# Antibody replacements against a DUF427 domain-containing protein

The binder covers a patch of strands and adjoining loops on a DUF427 domain-containing protein from Dikarya. This surface mixes aliphatic side chains with small polar and charged ones.

Target sequence: MSCATAKIGKTVLAKTDQWECVEGNVYFPRSSLQDSTGAFSLVKCDASTHCPWKGKASYYDIVIAETETVISEAAWYYEEPYKAAQNIKDYIAFYKNKVDVVVVVE

Starting antibody Fv: VH: EVQLLQSGAELVRPGALVKLSCKASGFPVKYLLIHWVKQRPEQGLEWFGWIFAETNLIIYDPKFQGKASITADTSSNTAYLQLSSLTSEDTAVYYCAGRILYDESERYWGQGTSVTVSS VL: DVLMTQTPLSLPVSLGDQASISCRSSQSLVDINGDILLEWYLQKPGQSPKLLIYKASNRSSGVPDRFSGSGSGTDFTLKISRVEAEDLGVYYCFQRAKGPKTFGGGTKLEIK

Backbone model:
């Protein structure tokens, strides 16, 4: 009955019963993204950061389709994580100050 | 300078199909939000859809689903509007209008394509 | 669908007059970022529409400062402080905040 959900307003970005939690961040598998509904898009941007044990993070802006609203640098992922972070390869995490991330554990 | 050049006027019969083009220059069509707007004679403007080819996002006003098909071809830098099952109500000028996603201060309008549906 | 109601339908003025055009939306036009997704367009006879104002109050590039937009909630106004002959045409408000994007019915600015 556990579920993780990422939303902006009424727009559901991801929903899954299988996720990874790393350093307090919820990492969603790509299969859980609701981007085929036409409600939003992920647009890769030029931002990157580096974590000594996870590797280089790439970033997305989120575009809300209805309003064409851009939420800048709202999500990140590791395309080529280091060995210790292979469990989150290509998974997507969202900044909680920009995206409503809710986890229900039962 | 971003410019949108639309295809020439069309005179067509009821029930026919027409495909209108909107060629971008000065910027890749892949990175433009391309909106389509209809204006019937002596009437106002009516938005009916848009495409963002970078992410394959295409949105229609439900009233135009089945009537309009919006596509883009990034290799020719051209967006397209296909109208099917034409009736006299489809007689209008059709505009394409582009916007760079991150630049709200500019819009790039094509010159419009006149479509006349005549029996 | 969000209904956009413009008044007046026709606005005859003399050159140099102030003009004011009203636009009312049936729903709030505020997005998740707090921006008001209301635009103003001018369509001159035989031409494509041109953007004047975006996000309710910001002038597009090259638009003279005699044009100003204001408003909040559901009530919006476009003002032209000194009408010039080049300002003739039909003015449209446009919302892109909710559902199918919609234009107002238009206001024709005419010089006597």
């Amino acid at each position: 009955m556990s579920c993780a959900t990422a939303k902006i307003g009424k727009t559901v970005l991801a929903k899954t019963d299988q996720w990874e939690c790393v350093e307090g961040n919820v990492y969603f598998p790509r299969s859980s993204l609701q981007d085929s509904t036409g409600a939003f898009s992920l647009v890769k941007c030029d931002a990157s950061t580096h974590c000594p044990w996870k590797g280089k993070a790439s970033y997305y802006d989120i575009v809300i389709a209805e309003t064409e609203t851009v939420i800048s640098e709202a999500a990140w992922y590791y395309e080529e994580p280091y060995k210790a972070a292979q469990n989150i390869k290509d998974y997507i995490a969202f900044y909680k100050n920009k995206v409503d991330v809710v986890v229900v554990v039962e | 300078e971003v410019q949108l050049l639309q295809s020439g006027a069309e005179l067509v019969r009821p029930g026919a199909l027409v495909k209108l083009s909107c060629k971008a220059s000065g910027f890749p069509v892949k990175y433009l939000l391309i909106h389509w707007v209809k204006q019937r004679p002596e009437q106002g403007l009516e938005w009916f859809g848009w495409i963002f080819a970078e992410t394959n996002l295409i949105i229609y006003d439900p009233k135009f689903q089945g009537k309009a098909s919006i596509t883009a071809d990034t290799s020719s830098n051209t967006a397209y509007l296909q109208l099917s099952s034409l009736t006299s109500e489809d007689t209008a000028v059709y505009y394409c209008a582009g916007r760079i996603l991150y630049d709200e201060s500019e819009r790039y309008w094509g010159q419009g394509t006149s479509v006349t549906v005549s029996s | 669908d969000v209904l956009m109601t413009q008044t007046p339908l026709s606005l005859p003025v003399s050159l140099g007059d102030q003009a004011s055009i009203s636009c009312r939306s049936s729903q709030s036009l505020v997005d998740i970022n707090g921006d008001i997704l209301l635009e103003w367009y001018l369509q001159k006879p035989g031409q494509s529409p041109k953007l004047l104002i975006y996000k309710a109050s910001n002038r597009s590039s090259g638009v003279p400062d005699r044009f100003s937009g204001s408003g909040s909630g559901t009530d919006f106004t476009l003002k032209i402080s000194r009408v010039e002959a080049e300002d003739l045409g039909v003015y449209y408000c446009f919302q892109r905040a909710k559902g199918p994007k919609t234009f107002g019915g238009g206001t024709k600015l005419e010089i006597k």

All structures and binding outcomes here are predictions, with no measured affinities behind them. The prefixes H: and L: mark the binder's heavy and light chains, each numbered sequentially, and unprefixed residues belong to the target. The parent sequence is the best design so far.

## Trial 1

In L:I32V + L:R96K, the original isoleucine rests against I8, while the arginine salt-bridges E68 and hydrogen-bonds to the T67 backbone. Due to these replacements, the predicted interaction is essentially undisturbed, and the parent sequence stays. Valine retains I8 and lysine retains the salt bridge, suggesting that the lost backbone bond is dispensable.

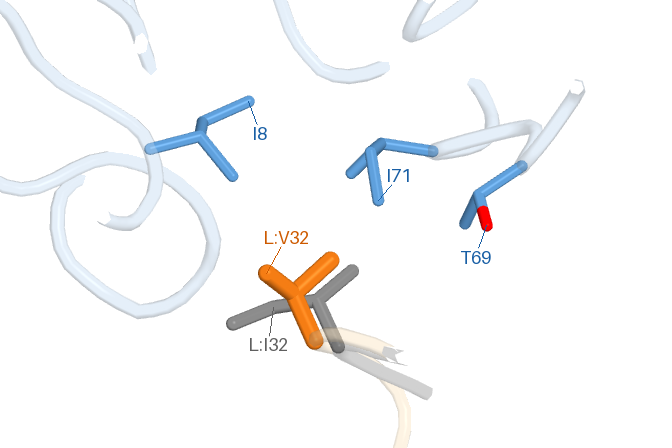
L:I32V beside I8, T69 and I71, with the old side chain gray, the new one orange and target residues blue. Dashes in these pictures mark polar contacts in a single prediction; only those that persist from model to model count as bonds in the text.

## Trial 2

L:D31N + L:N33T replaces an aspartate that touches T67 and hydrogen-bonds to T69, and an asparagine bonded to the V70 backbone. I'd call the pair neutral for predicted binding, and it is not kept. L:N31 preserves both contacts, while L:T33 only grazes T69 and I71. Neither the charge nor the backbone bond seems essential.

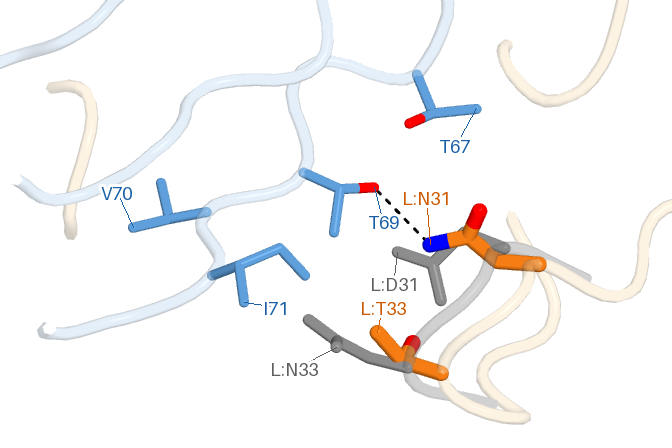
L:D31N + L:N33T near T67, T69, V70 and I71.

## Trial 3

H:Y102E + L:A97I changes a tyrosine that lies against V70 and hydrogen-bonds to D61, and an alanine skimming E66 and T67. With these replacements, the modelled binder may well bind far less avidly, so both are dropped. No reliable pose emerges. Repulsion between glutamate and D61 is plausible, but no contacts confirm it.

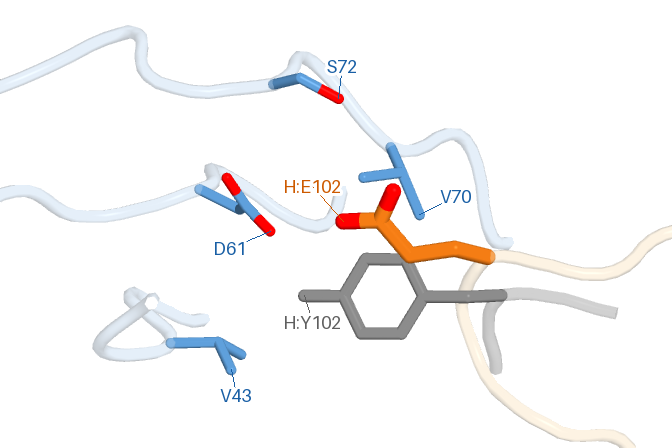
H:Y102E near V43, D61, V70 and S72.

## Trial 4

Before H:L101H + L:K98R, leucine covers V63 and V70, and lysine scarcely reaches E66. Due to this pair, the predicted interaction is severely undermined, and the parent sequence stands. The binder cannot be placed confidently. Polar histidine may suit the two valines poorly, though the arginine could also contribute.

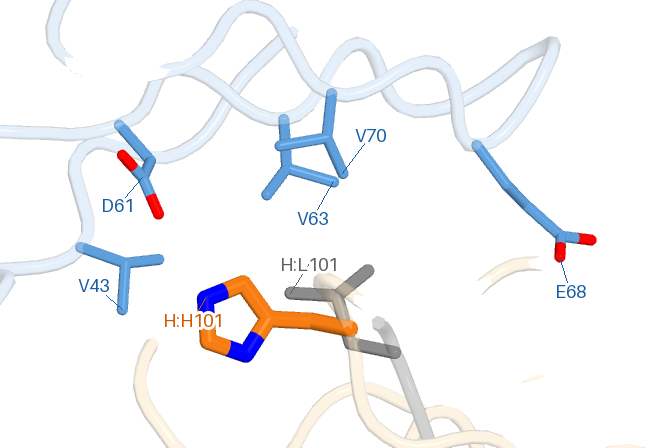
H:L101H near V43, D61, V63, E68 and V70.

## Trial 5

L:R96G + L:G99L replaces the arginine holding T67 and E68, and a glycine whose backbone hydrogen-bonds to E66. I'd call this a winner for predicted binding, and it becomes the parent sequence. L:G96 gives up the salt bridge, L:L99 lies against E66, and L:I32 shifts from I8 to T69. The new packing may outweigh the loss because H:R99 and L:K101 already pair with E68.

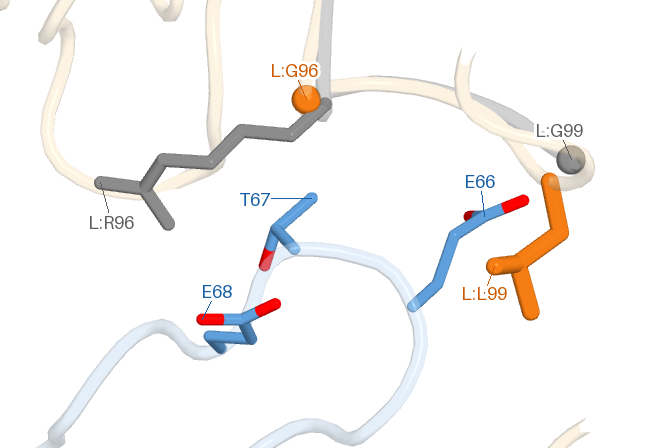
L:R96G + L:G99L beside E66, T67 and E68.

## Trial 6

H:L33I + H:F52L alters a leucine against E68 and a phenylalanine brushing V43. With both, the modelled binder may well bind more avidly, and they carry forward. H:I33 keeps E68, while H:L52 lightly meets V43 and V63. Nearby, H:T55 gains V43, H:L57 moves from A65 to S41, and H:I59 takes up A65, although L:I32 loses I71. The benefit may come from the neighbors settling closer.

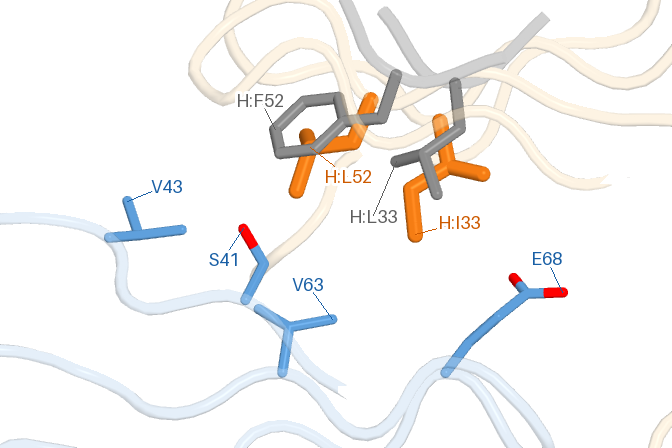
H:L33I + H:F52L near S41, V43, V63 and E68.

## Trial 7

L:L37D + L:L99M exchanges the leucines contacting T67 and E66, respectively. Due to these replacements, the computed interaction is greatly undermined, and neither is kept. Methionine still meets E66, but aspartate hardly reaches T67. Lost packing and an added negative charge near an acidic stretch are likely costs.

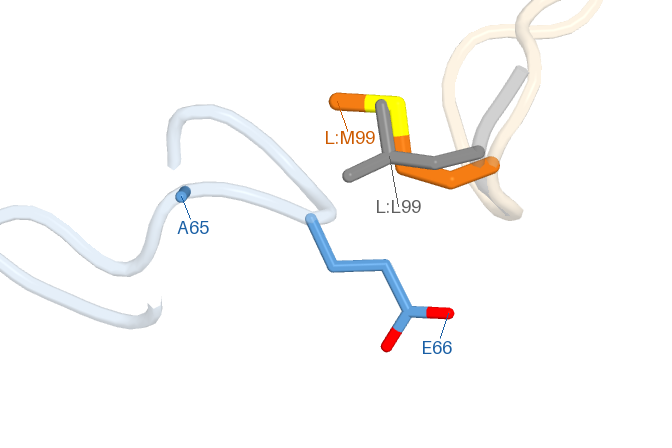
L:L99M beside A65 and E66.

## Trial 8

In L:N33Y + L:K101R, the outgoing asparagine by now only grazes T69, while the lysine bonds to the E66 backbone and salt-bridges E68. I'd call the pair a winner for predicted binding, and it joins the parent sequence. Tyrosine rests on T69, and L:I32 gains G9. Arginine keeps lysine's bonds and adds one to the A65 backbone, as its broader hydrogen-bonding group allows. Either replacement could supply the gain.

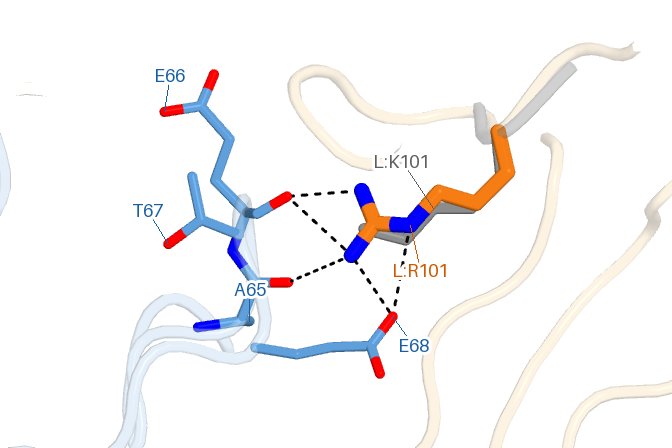
L:K101R beside A65, E66, T67 and E68.

## Trial 9

L:G96I + L:R101M replaces a glycine skimming E66 and T67, and the arginine bonded to A65, E66 and E68. With these, the modelled binder may well bind much less avidly, so the parent sequence stays. Isoleucine makes only glancing contacts. Methionine touches E68 but offers neither the charge nor the backbone bonds, probably the main loss.

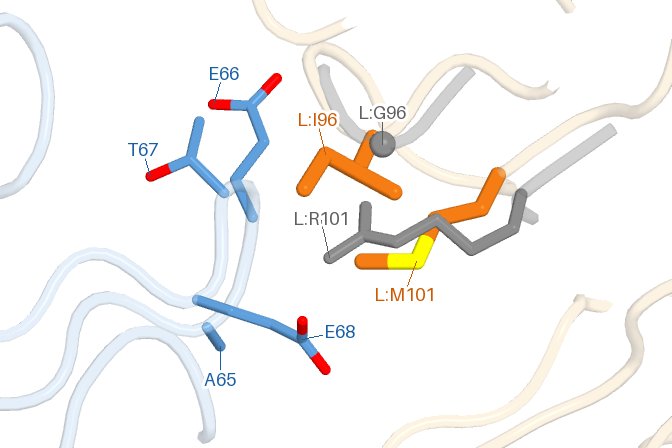
L:G96I + L:R101M near A65, E66, T67 and E68.

## Trial 10

Before H:L52H + L:I32Q, leucine now sits against V63, and isoleucine against I8 and G9. Due to the pair, the predicted interaction is sharply undermined, and it is discarded. Histidine finds no lasting contact, and glutamine keeps only I8. H:T55 also loses V43 and its S41 hydrogen bond, and L:Y33 loses T69. Polar side chains appear to loosen these nonpolar patches.

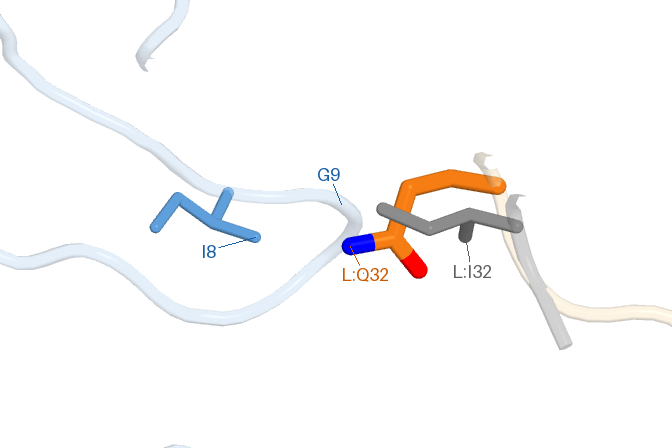
L:I32Q beside I8 and G9.

## Trial 11

H:I33M + L:A97T changes the isoleucine against E68 and the alanine at the fringe of E66 and T67. I'd call this a loser for predicted binding, and it is set aside. Both new residues keep those contacts, and L:K98 even gains a salt bridge to E66, so the contacts do not explain the decline.

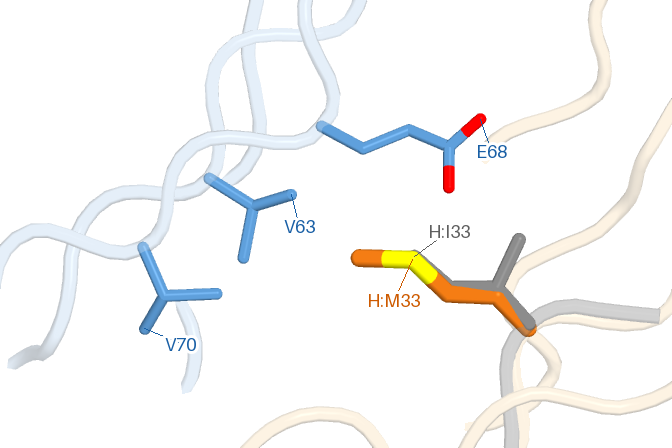
H:I33M near V63, E68 and V70.

## Trial 12

H:I59G + L:G96L replaces the isoleucine on A65 and the glycine grazing E66 and T67. With them, the modelled binder may well bind less avidly, and neither carries forward. H:G59 lets go of A65, and leucine adds little. L:R101 gains packing against E68 while H:W50 loses it. Removing the isoleucine may leave the tryptophan less supported.

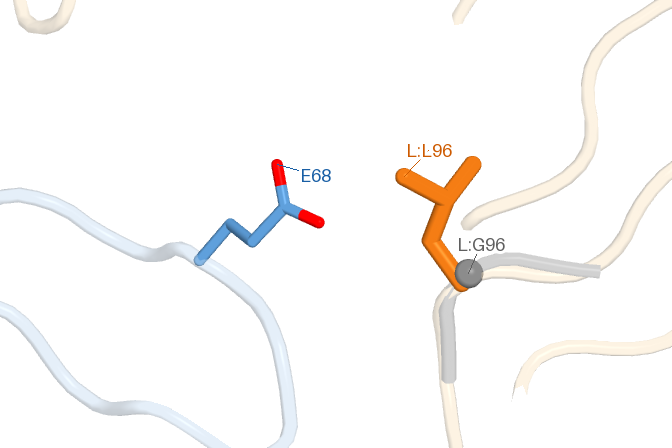
L:G96L beside E68.

## Trial 13

In H:W50Q + H:I59L, both original residues touch A65, and tryptophan also covers E68. Due to these replacements, the computed interaction is undermined, and the parent sequence holds. Glutamine hydrogen-bonds to E68, leucine only brushes G38 and A65, and H:L57 picks up A65. The new bond probably cannot repay the loss of a broad aromatic surface.

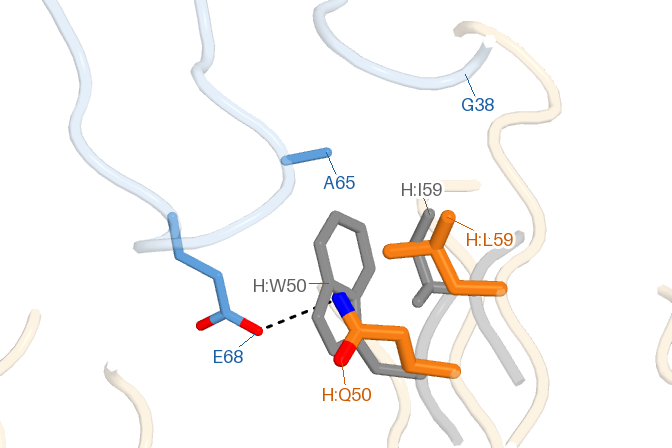
H:W50Q + H:I59L near G38, A65 and E68.

## Trial 14

H:I59Y + L:L99N exchanges the side chains lying on A65 and E66, respectively. I'd call the pair a heavy loser for predicted binding, and it is dropped. Tyrosine has no stable contact, and asparagine merely skims A65 and E66. Lost aliphatic packing seems to outweigh gains by H:L57 on A65 and L:R101 on E68.

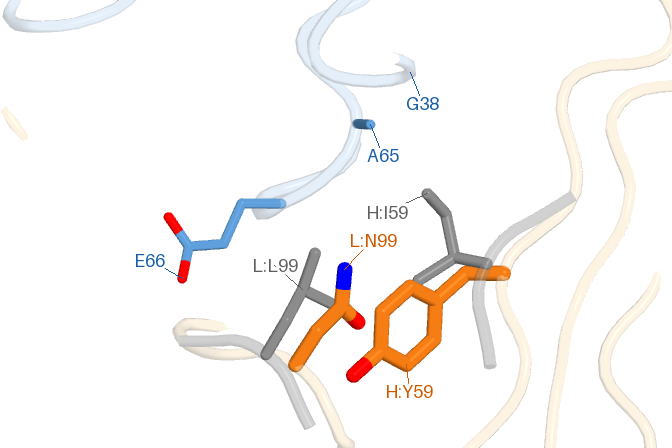
H:I59Y + L:L99N near G38, A65 and E66.

## Trial 15

Before H:R99H + L:Y33F, arginine grips both the backbone and carboxylate of E68, and tyrosine rests on T69. With this pair, the modelled binder may well bind less avidly, so it is not kept. Histidine hydrogen-bonds to E68 but, being mostly uncharged, forfeits the salt bridge, a likely cost. Phenylalanine covers T69 and I71, while L:I32 loses I8 and G9.

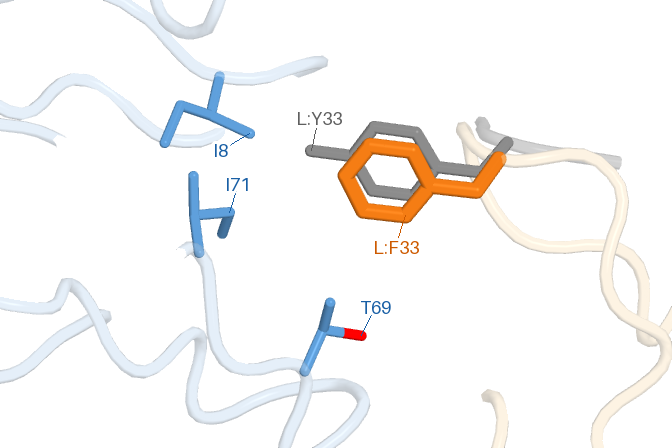
L:Y33F near I8, T69 and I71.

## Trial 16

H:L57F + H:Y102F alters a leucine on G38 and S41, and the tyrosine on D61 and V70. Due to these replacements, the predicted interaction is undermined, and the parent sequence remains. H:F57 additionally reaches F40 and A65, but H:T55 loses its packing against S41. H:F102 keeps its packing without the hydroxyl bond to D61, which may matter more than the added surface.

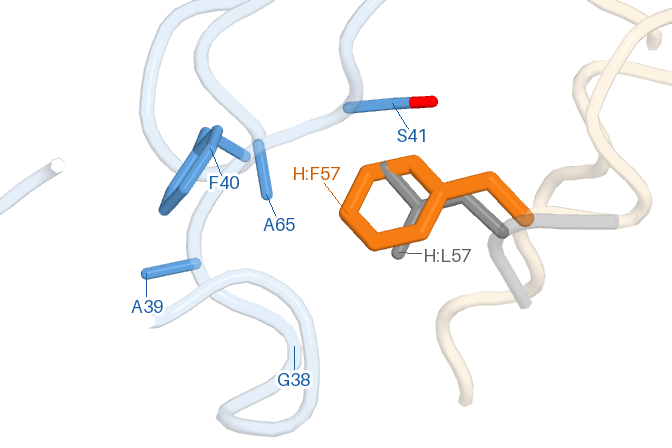
H:L57F near G38, A39, F40, S41 and A65.

## Trial 17

H:I33V + H:L52F shortens the isoleucine on E68 and returns the leucine on V63 to phenylalanine. I'd call this a major loser for predicted binding, and both are discarded. Valine scarcely reaches E68, phenylalanine only grazes V43, and H:T55 loses V43. Packing here seems sensitive to side-chain size, though the two effects cannot be separated.

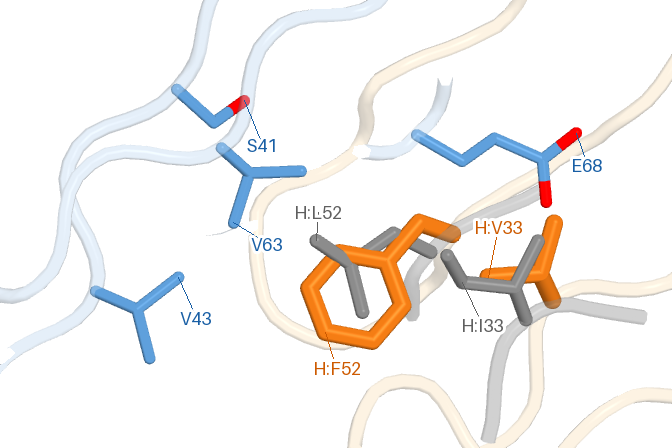
H:I33V + H:L52F near S41, V43, V63 and E68.

## Trial 18

L:L99I + L:R101A replaces the leucine on E66 and the arginine linking A65, E66 and E68. With these, the modelled binder may well bind far less avidly, and the parent sequence stays. Isoleucine retains E66, but alanine makes no lasting contact, and H:L52 loses V63. As in trial 9, the missing arginine bonds are the likeliest cause.

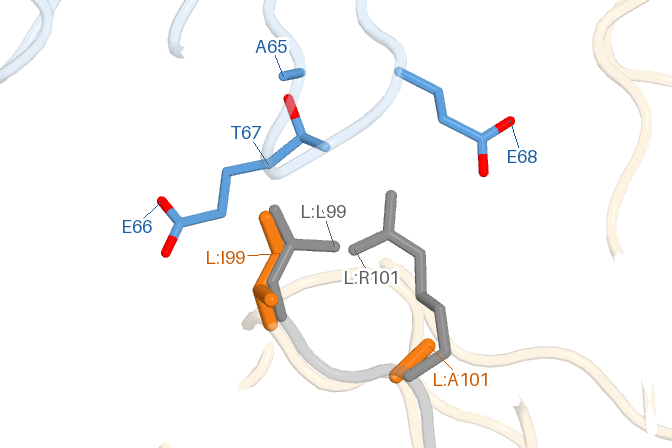
L:L99I + L:R101A near A65, E66, T67 and E68.

## The best design and what the target favors

The best design comes from trial 8 and carries H:L33I + H:F52L + L:N33Y + L:R96G + L:G99L + L:K101R. It has a confidently modelled interface and is predicted to bind far better than the start.

Final sequence: VH: EVQLLQSGAELVRPGALVKLSCKASGFPVKYLIIHWVKQRPEQGLEWFGWILAETNLIIYDPKFQGKASITADTSSNTAYLQLSSLTSEDTAVYYCAGRILYDESERYWGQGTSVTVSS VL: DVLMTQTPLSLPVSLGDQASISCRSSQSLVDIYGDILLEWYLQKPGQSPKLLIYKASNRSSGVPDRFSGSGSGTDFTLKISRVEAEDLGVYYCFQGAKLPRTFGGGTKLEIK

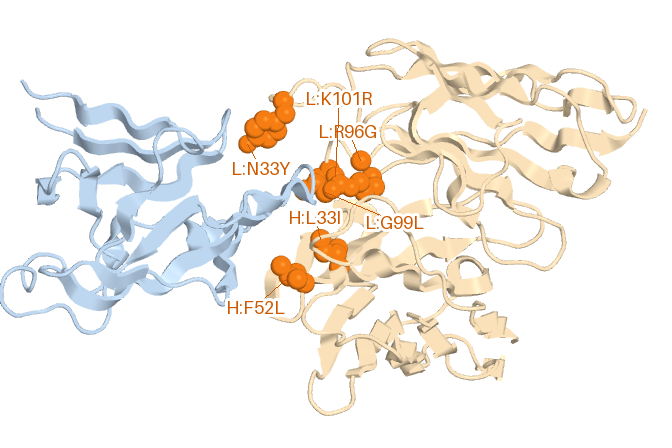
The final complex, with the target pale blue, the binder pale orange and side chains that differ from the start as orange spheres.

Because replacements come in pairs, preferences at single positions are inferences. The predictions favor surrounding E68 with charge from H:R99 and L:R101, a hydrogen bond from H:H35, and packing from H:I33 and H:W50. Both arginines also bond to the target's backbone. A further positive charge at light-chain position 96 appears unnecessary, and glycine serves there.

Around that center, the predictions favor closely fitted nonpolar side chains: H:L52 and H:L101 on the target's valines, H:I59 on A65, L:L99 on E66, L:L37 on T67 and L:I32 on I8. Tyrosine suits two sites, with L:Y33 lying on T69 and H:Y102 offering its hydroxyl to D61. The changes to avoid are removing either arginine, adding acids near the target's acidic residues, making the aliphatic contacts polar, and putting aromatic rings at heavy-chain positions 52, 57 or 59.